The target was a YcgL domain-containing protein from Oxalobacteraceae.

Target sequence: MKVDVYKRPDSDGLFSYLVVPHQKPMPQEVTNTDWQLHEQDVNFERDGRRHFTLQSEDAYRQIGEKGYAISHLSERAGDGAA

Starting antibody Fv, with heavy (HC) and light (LC) chains each numbered sequentially: VH: QVQLQESGPGLVKPSETLSLTCTVSGGSSSVSRYNWGWIRQPPGKGLEWIGSIEGSGYTNYNPSLKSRVTISVDTSKNQFSLKMNSMTAADTAVYYCARILFVESLSTSEYNSLVFAYWGQGTLVTVSS VL: QSALTQPPSVSGAPGQRVAISCTGSSANFADGILVHWYQQLPRTAPKLLIYGNNKRPSGVPDRFSGSQSGTSASLVITGLQPEDEADYFCQSEDDSLNAEVFGTGTKVTVL

The two are predicted to dock like this:
Amino acid sequence: MKVDVYKRPDSDGLFSYLVVPHQKPMPQEVTNTDWQLHEQDVNFERDGRRHFTLQSEDAYRQIGEKGYAISHLSERAGDGAA
Amino acid sequence: QVQLQESGPGLVKPSETLSLTCTVSGGSSSVSRYNWGWIRQPPGKGLEWIGSIEGSGYTNYNPSLKSRVTISVDTSKNQFSLKMNSMTAADTAVYYCARILFVESLSTSEYNSLVFAYWGQGTLVTVSS
Amino acid sequence: QSALTQPPSVSGAPGQRVAISCTGSSANFADGILVHWYQQLPRTAPKLLIYGNNKRPSGVPDRFSGSQSGTSASLVITGLQPEDEADYFCQSEDDSLNAEVFGTGTKVTVL
Repeated sequence: MKVDVYKRPDSDGLFSYLVVPHQKPMPQEVTNTDWQLHEQDVNFERDGRRHFTLQSEDAYRQIGEKGYAISHLSERAGDGAA
Repeated sequence: QVQLQESGPGLVKPSETLSLTCTVSGGSSSVSRYNWGWIRQPPGKGLEWIGSIEGSGYTNYNPSLKSRVTISVDTSKNQFSLKMNSMTAADTAVYYCARILFVESLSTSEYNSLVFAYWGQGTLVTVSS
Repeated sequence: QSALTQPPSVSGAPGQRVAISCTGSSANFADGILVHWYQQLPRTAPKLLIYGNNKRPSGVPDRFSGSQSGTSASLVITGLQPEDEADYFCQSEDDSLNAEVFGTGTKVTVL
């Protein structure tokens, strides 16, 4: 499906993604105001793979249930991973 | 710094269920906010991925083990757990719990790969009749 | 679920170069799939050594390097040291199974 992807970065290497069907508004229950548009009008395939830290099956389940998919806090590999 | 510690029985009889717990402490270490995995290693052999649990509650299991594995989280105790049914001698191994980090793909910035960066010390589980 | 193939053992004298191959199918090296490496010292848990094909975590010496090409990846140790005697495992994914896959492991012996 076509989606818009928002990212919420954290200064200590934590981040999360919010995936919304294209042209749908930001969900009302998403209360944080620091979501930044990361990608717009991109294909998010249900291919069993991970995209934007989200398993595609999990993302499609969330979108079906509540109209959007959100990742938990994600930790990137790098110099800060002690 | 995050610390992980496996706990559970060292000896399991054939056909019984293994139940292991990983206690997470130190740092920003809430189990509900991070991603976790279980890996095992038969004595003198290689590593085998058992499964993972993601912050959304999504679980992903090794296809060869999927029918008998359950991974779960207990946020009140800051723990995550492994249950494995129908144990056999082939399941004798050191069992590790680990925290997952995501690796950015150079071509897409999608974070579509993962590694196990913080490991517990491991616990030996022997399956013996 | 097949493991990635690694040589069972390699050896070298101190100061020499050793290379460890990690070979899989097209499913393990499909577009966007990365290879990672772990070092396991005797009687210890594995430690992340290389991630994202060729990146080193903080504290890993630059004598360790990784590369990936085709359906193969390589870990190279230059200036081999006695403390490098360990087991080394590669990791990738199986794209067709949505599964994490480790290599068969390679024992490095320092002569």

All structures and effects on binding here were a model's predictions, presumably reasonable but not measured.

Trial 1 made HC E54S, and predicted binding moved in neither direction. The CDR-H2 glutamate had formed a salt bridge with target R50, whereas serine found no stable partner. HC N112, HC L114 and LC E100 engaged that arginine instead, perhaps offsetting the loss. The starting design remained the baseline.

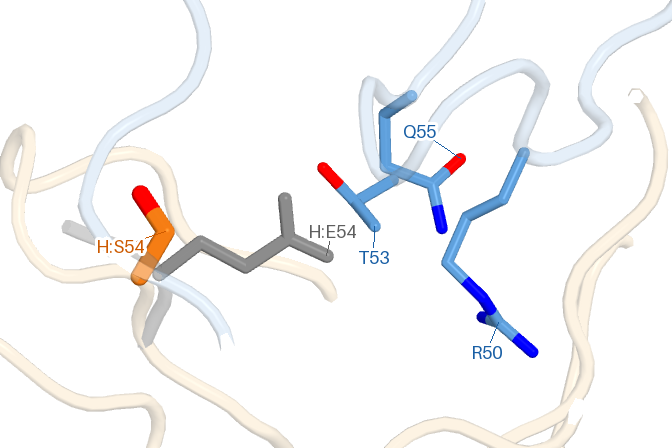
HC E54S near target R50, T53 and Q55, with the old side chain gray, the new one orange and target residues blue. These views use one predicted model apiece and draw its polar contacts as dashes; a bond that most other predictions lack is treated as absent in the text.

Trial 2 set HC G55S with LC N98D against the baseline: a tie in predicted binding. HC position 55 stayed peripheral. The LC aspartate kept the hydrogen bond to target Q55 but lost the one to the target G48 backbone, plausibly because it lacks asparagine's amide donor.

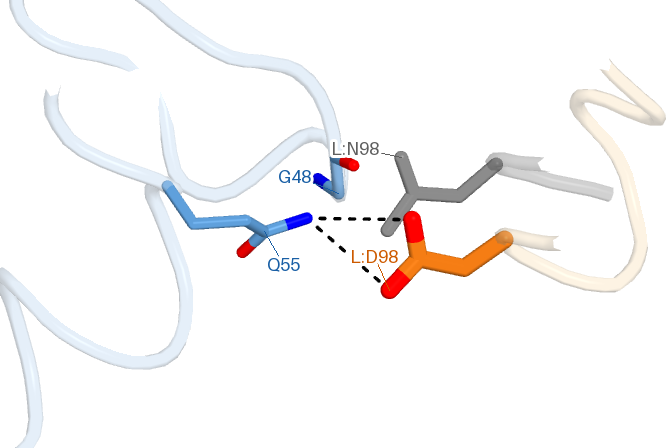
LC N98D with target G48 and Q55.

According to the prediction, trial 3's LC R56S variant bound no differently from the baseline. The CDR-L2 arginine had only grazed target D79, so shortening it probably sacrificed little.

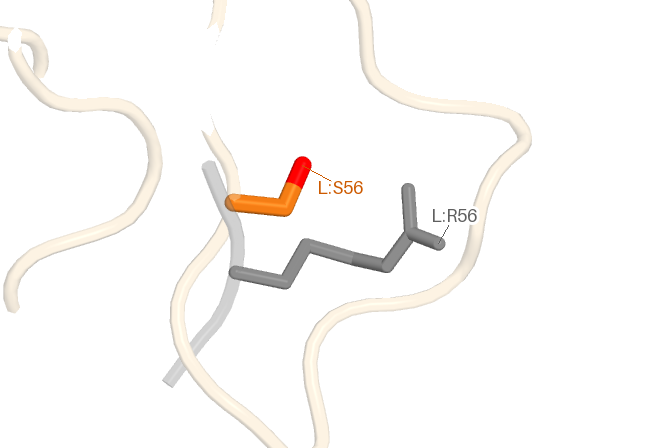
LC R56S, with no target residue close enough to draw.

Trial 4 placed HC N35Y in the binder, leaving it likely on par with the baseline. Asparagine in CDR-H1 had brushed target L73. The larger tyrosine also reached toward target T53, S71, H72 and S74, but engaged none firmly.

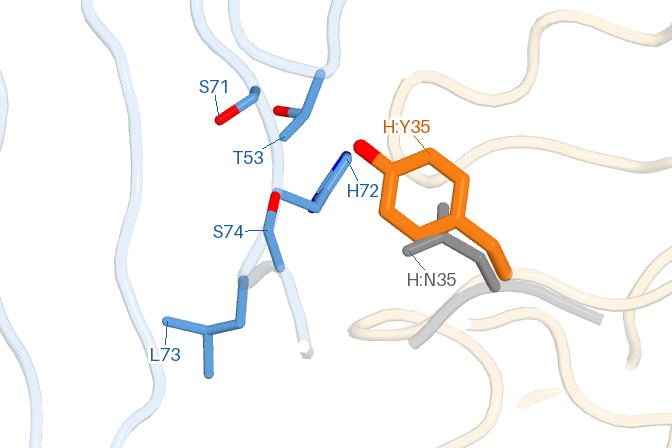
HC N35Y with target T53 and S71 through S74.

With HC R99V in trial 5, computed binding came out about equal to the baseline. Valine gave up the CDR-H3 salt bridge to target E75. Elsewhere, HC E104 gained a salt bridge to target K7 and a hydrogen bond to target Y17, which may have compensated.

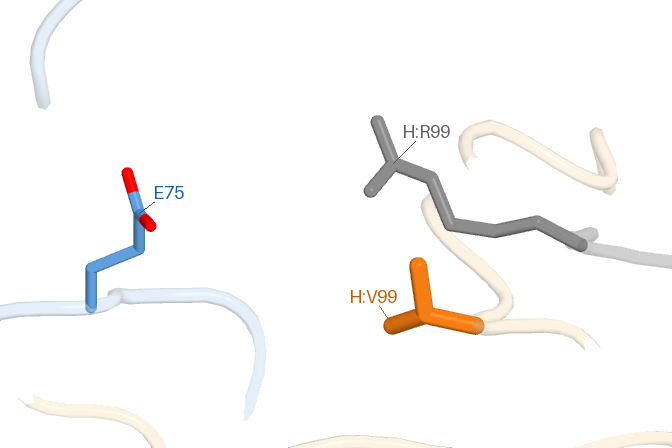
HC R99V with target E75.

Trial 6 made HC E110T, and predicted binding stayed level. The CDR-H3 glutamate had rested against target F52 and shared a backbone hydrogen bond with it. Threonine only skimmed that region, and the contacts did not explain why this was tolerated.

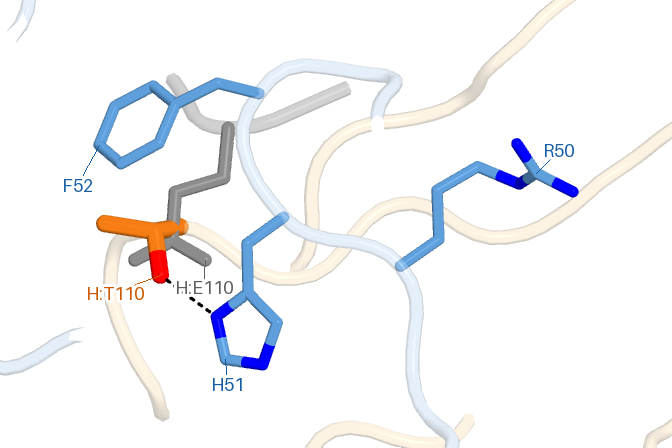
HC E110T with target R50, H51 and F52.

Trial 7 compared HC E54Y with the baseline: a large predicted advantage to the variant. Tyrosine traded the salt bridge with target R50 for packing and a hydrogen bond with target Q55, while HC N35 gained a hydrogen bond to the target L73 backbone. Since serine here had been neutral, the benefit probably came from tyrosine's ring and reach rather than simply from removing a charge. This became the baseline.

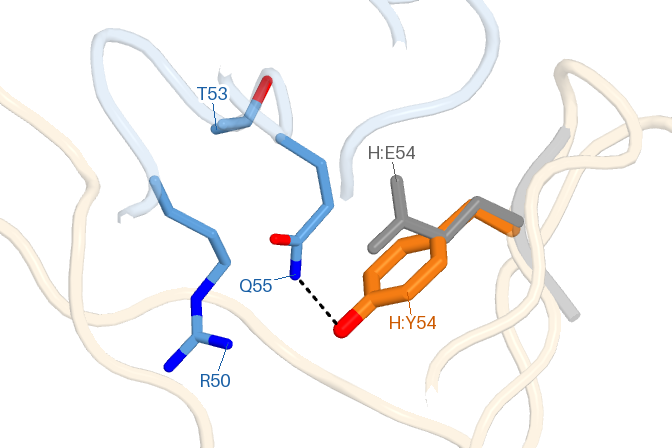
HC E54Y with target R50, T53 and Q55.

Trial 8's HC R99K variant was predicted to bind worse than the baseline. Lysine kept the salt bridge to target E75, but the bond between HC N35 and target L73 disappeared. Valine had been tolerated earlier, so arginine may have mattered only in the arrangement that followed HC E54Y.

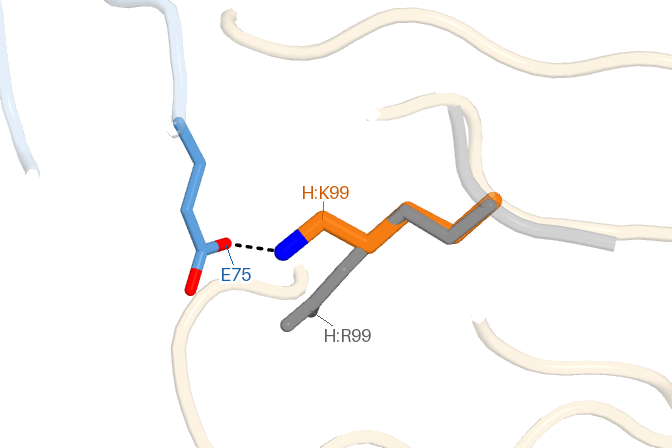
HC R99K with target E75.

Trial 9 introduced HC F102V, giving what was expected to be a poorer binder. The CDR-H3 phenylalanine had packed against target T53 and S74, with backbone hydrogen bonds to target E75 and A77. Of these, valine kept only T53 and E75, suggesting that it was too small to seat the loop as well.

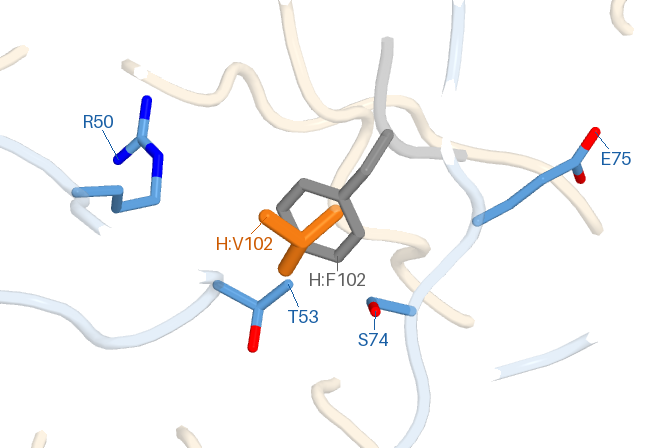
HC F102V with target R50, T53, S74 and E75.

With HC Y54W and HC V115N in trial 10, modelled binding came out weaker than the baseline. Tryptophan lay against target R50 and Q55 but hydrogen-bonded to the target T53 backbone instead of Q55. Asparagine lost valine's faint contact with target A77, and the pose shifted. Neither substitution could be blamed alone.

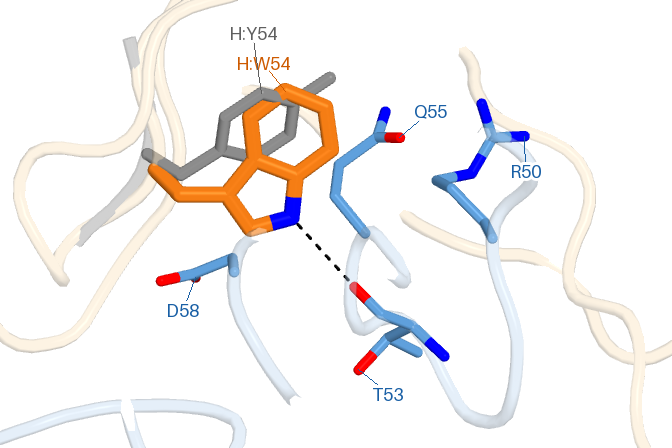
HC Y54W with target R50, T53, Q55 and D58.

Trial 11 made HC Y34R, and predicted binding moved upward. The CDR-H1 tyrosine had leaned on target L14 and E75. Arginine preserved the leucine contact and formed a salt bridge with the glutamate. Its long hydrocarbon stem and positive tip plausibly suited this mix of nonpolar and acidic neighbours. The substitution joined the baseline.

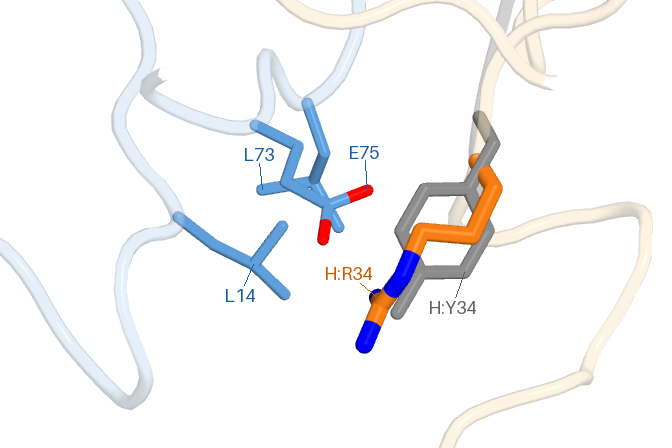
HC Y34R with target L14, L73 and E75.

Trial 12 set HC V103M with HC V115G against the baseline: a large predicted advantage to the baseline. Both CDR-H3 valines had only grazed target A77, and neither replacement held a contact. Those small losses hardly explained the drop. However, HC Y54 and HC F102 both stopped packing against target H72, suggesting an indirect effect through loop shape.

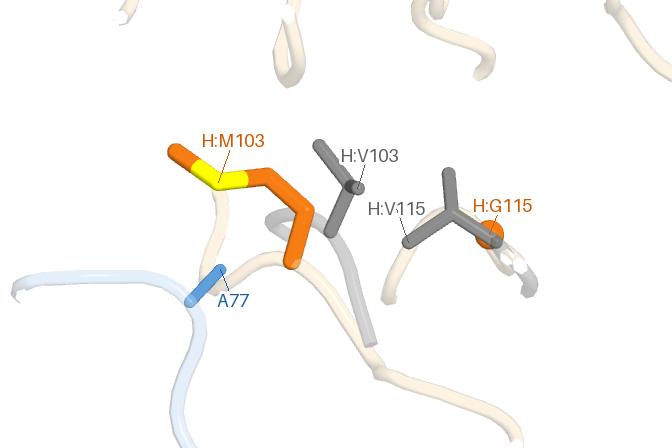
HC V103M and HC V115G with target A77.

According to the prediction, trial 13's variant, HC N60D with HC N112T, bound better than the baseline. Where asparagine had merely brushed target Q55, the CDR-H2 aspartate hydrogen-bonded to it and formed a salt bridge with target R50. The CDR-H3 threonine retained its predecessor's contacts with target R50 and T53 and added a backbone-to-backbone bond with that arginine. Either substitution could have helped, and both were carried forward.

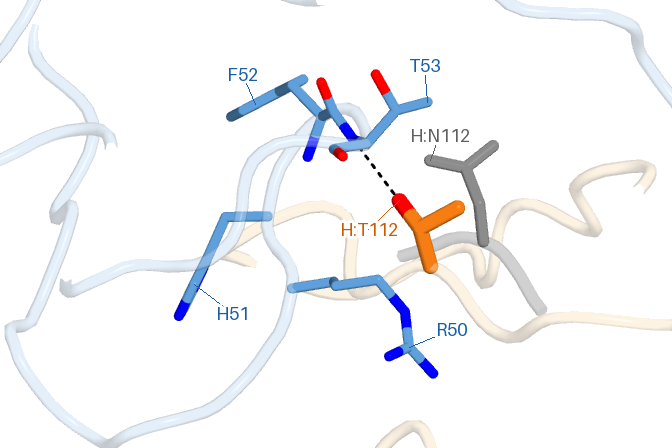
HC N112T with target R50 through T53.

Trial 14 put HC S109H in the binder, which was expected to bind on par with the baseline. Serine had lightly touched target F52, while histidine hydrogen-bonded to the target N43 backbone and, through its own backbone, to target H51. LC I33 lost its packing against target R49, possibly cancelling any gain. Serine was retained.

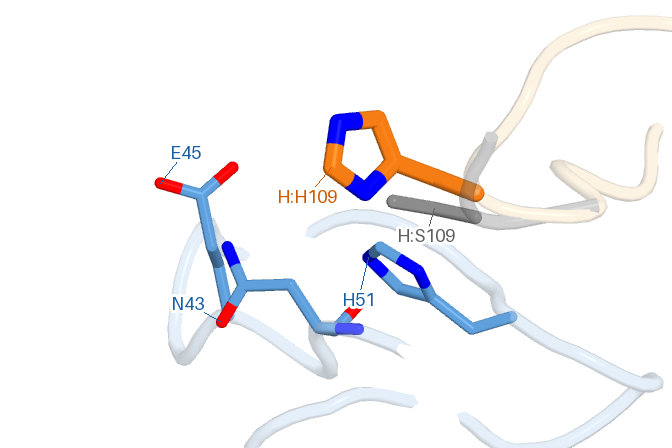
HC S109H with target N43, E45 and H51.

With HC F102I in trial 15, computed binding came out weaker than the baseline. Isoleucine kept the backbone bonds and the packing against target T53 and S74, but contacted target F15 instead of H72. Together with the valine result, this suggested that the site preferred a flat aromatic ring to a branched aliphatic side chain.

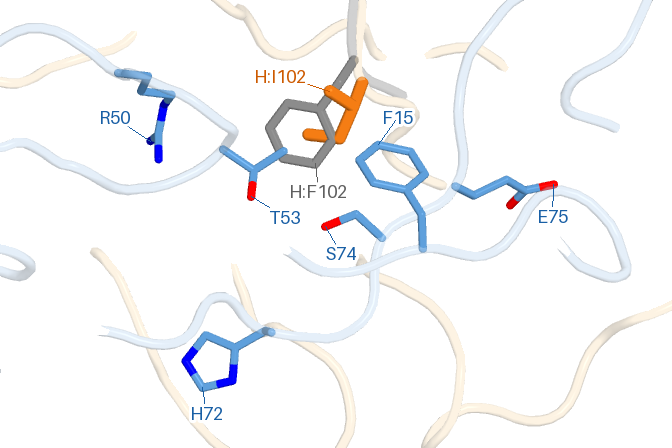
HC F102I with target F15, T53, H72, S74 and E75.

Trial 16 made HC Y111R, and predicted binding moved downward. The CDR-H3 tyrosine had nestled against target R49 and H51. Arginine lost that packing and put a positive charge beside target R49, probably causing repulsion. LC D31 and LC I33 also lost their contacts with that residue.

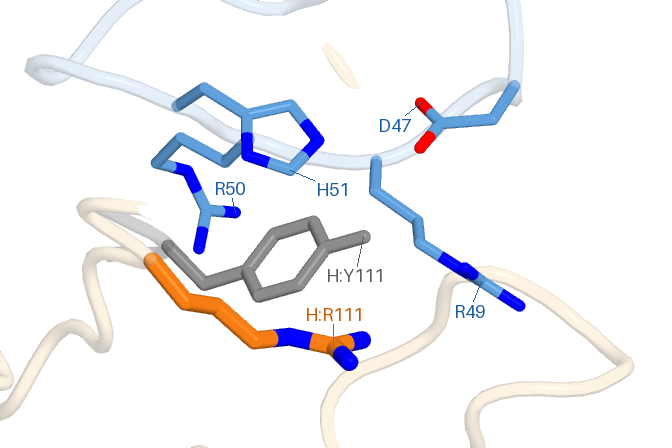
HC Y111R with target D47, R49, R50 and H51.

Trial 17 compared LC E93G with the baseline: a large predicted advantage to the baseline. The CDR-L3 glutamate had formed a salt bridge with target R50, which glycine could not replace. HC contacts with target L14, H72 and L73 were lost too, suggesting that the glutamate helped position the wider interface.

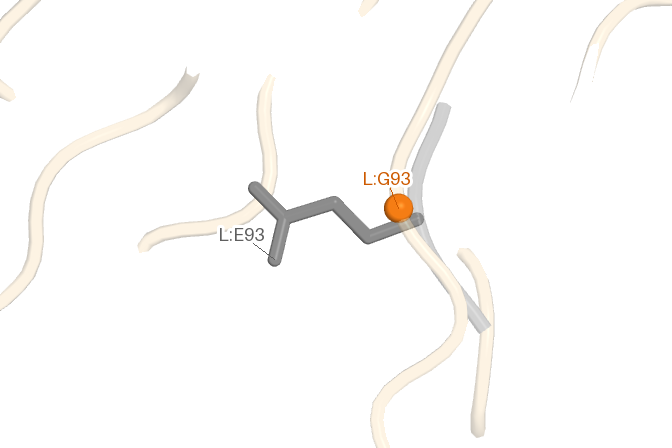
LC E93G, with the old binder laid onto the new pose and no target residue close enough to draw.

Trial 18's variant, HC E110G with HC V115A, was predicted to bind better than the baseline. Glycine gave up packing against target F52 but kept the backbone hydrogen bond, and alanine lost a faint contact with target A77. Elsewhere, HC S56 and HC Y111 gained hydrogen bonds to target H72 and D47, respectively. Smaller side chains may have let CDR-H3 settle differently, though their contributions were not separated. Both were kept.

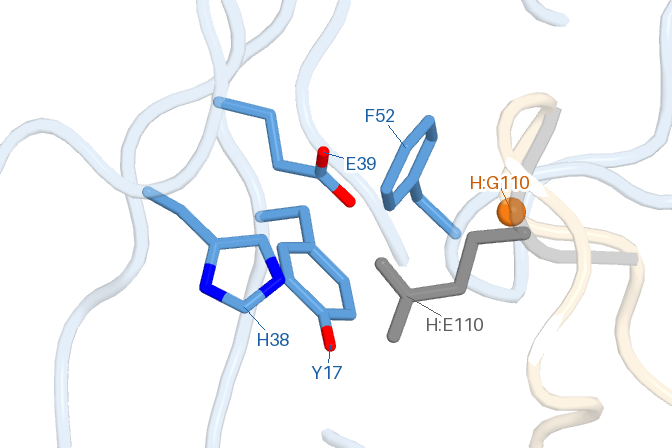
HC E110G with target Y17, H38, E39 and F52.

The best design overall carried HC Y34R, E54Y, N60D, E110G, N112T and V115A, with the LC unchanged. It was predicted to bind far better than the start, and its interface was modelled with confidence.

Final sequence: VH: QVQLQESGPGLVKPSETLSLTCTVSGGSSSVSRRNWGWIRQPPGKGLEWIGSIYGSGYTDYNPSLKSRVTISVDTSKNQFSLKMNSMTAADTAVYYCARILFVESLSTSGYTSLAFAYWGQGTLVTVSS VL: QSALTQPPSVSGAPGQRVAISCTGSSANFADGILVHWYQQLPRTAPKLLIYGNNKRPSGVPDRFSGSQSGTSASLVITGLQPEDEADYFCQSEDDSLNAEVFGTGTKVTVL

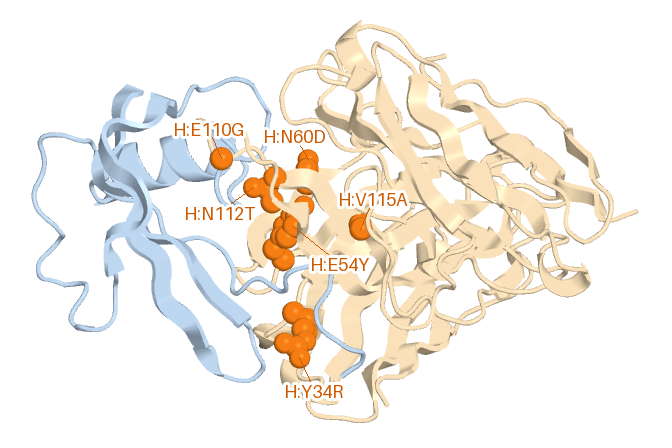
The final complex, with the target pale blue, the binder pale orange and side chains that differ from the start as orange spheres.

For this target, the predictions favored acidic partners around its R49 and R50, supplied by LC E93, D95 and E100. Around target E75 they favored arginines at HC positions 34 and 99. They also favored aromatic side chains: HC Y54 against target Q55 and H72, HC F102 against target T53 and S74, and HC Y111 against target R49 and H51. Backbone hydrogen bonds from HC F102, G110 and T112 tied CDR-H3 to the target. HC G110 and T112 each arrived with another substitution, so their individual value remained uncertain, as did that of HC D60, which held no steady contact in the final complex.

The predictions argued against positive charge beside target R49, removing LC E93, branched aliphatic residues at HC position 102, and lysine at HC position 99. They also favored caution at HC positions 103 and 115, where a paired substitution proved very costly despite little direct contact with the target.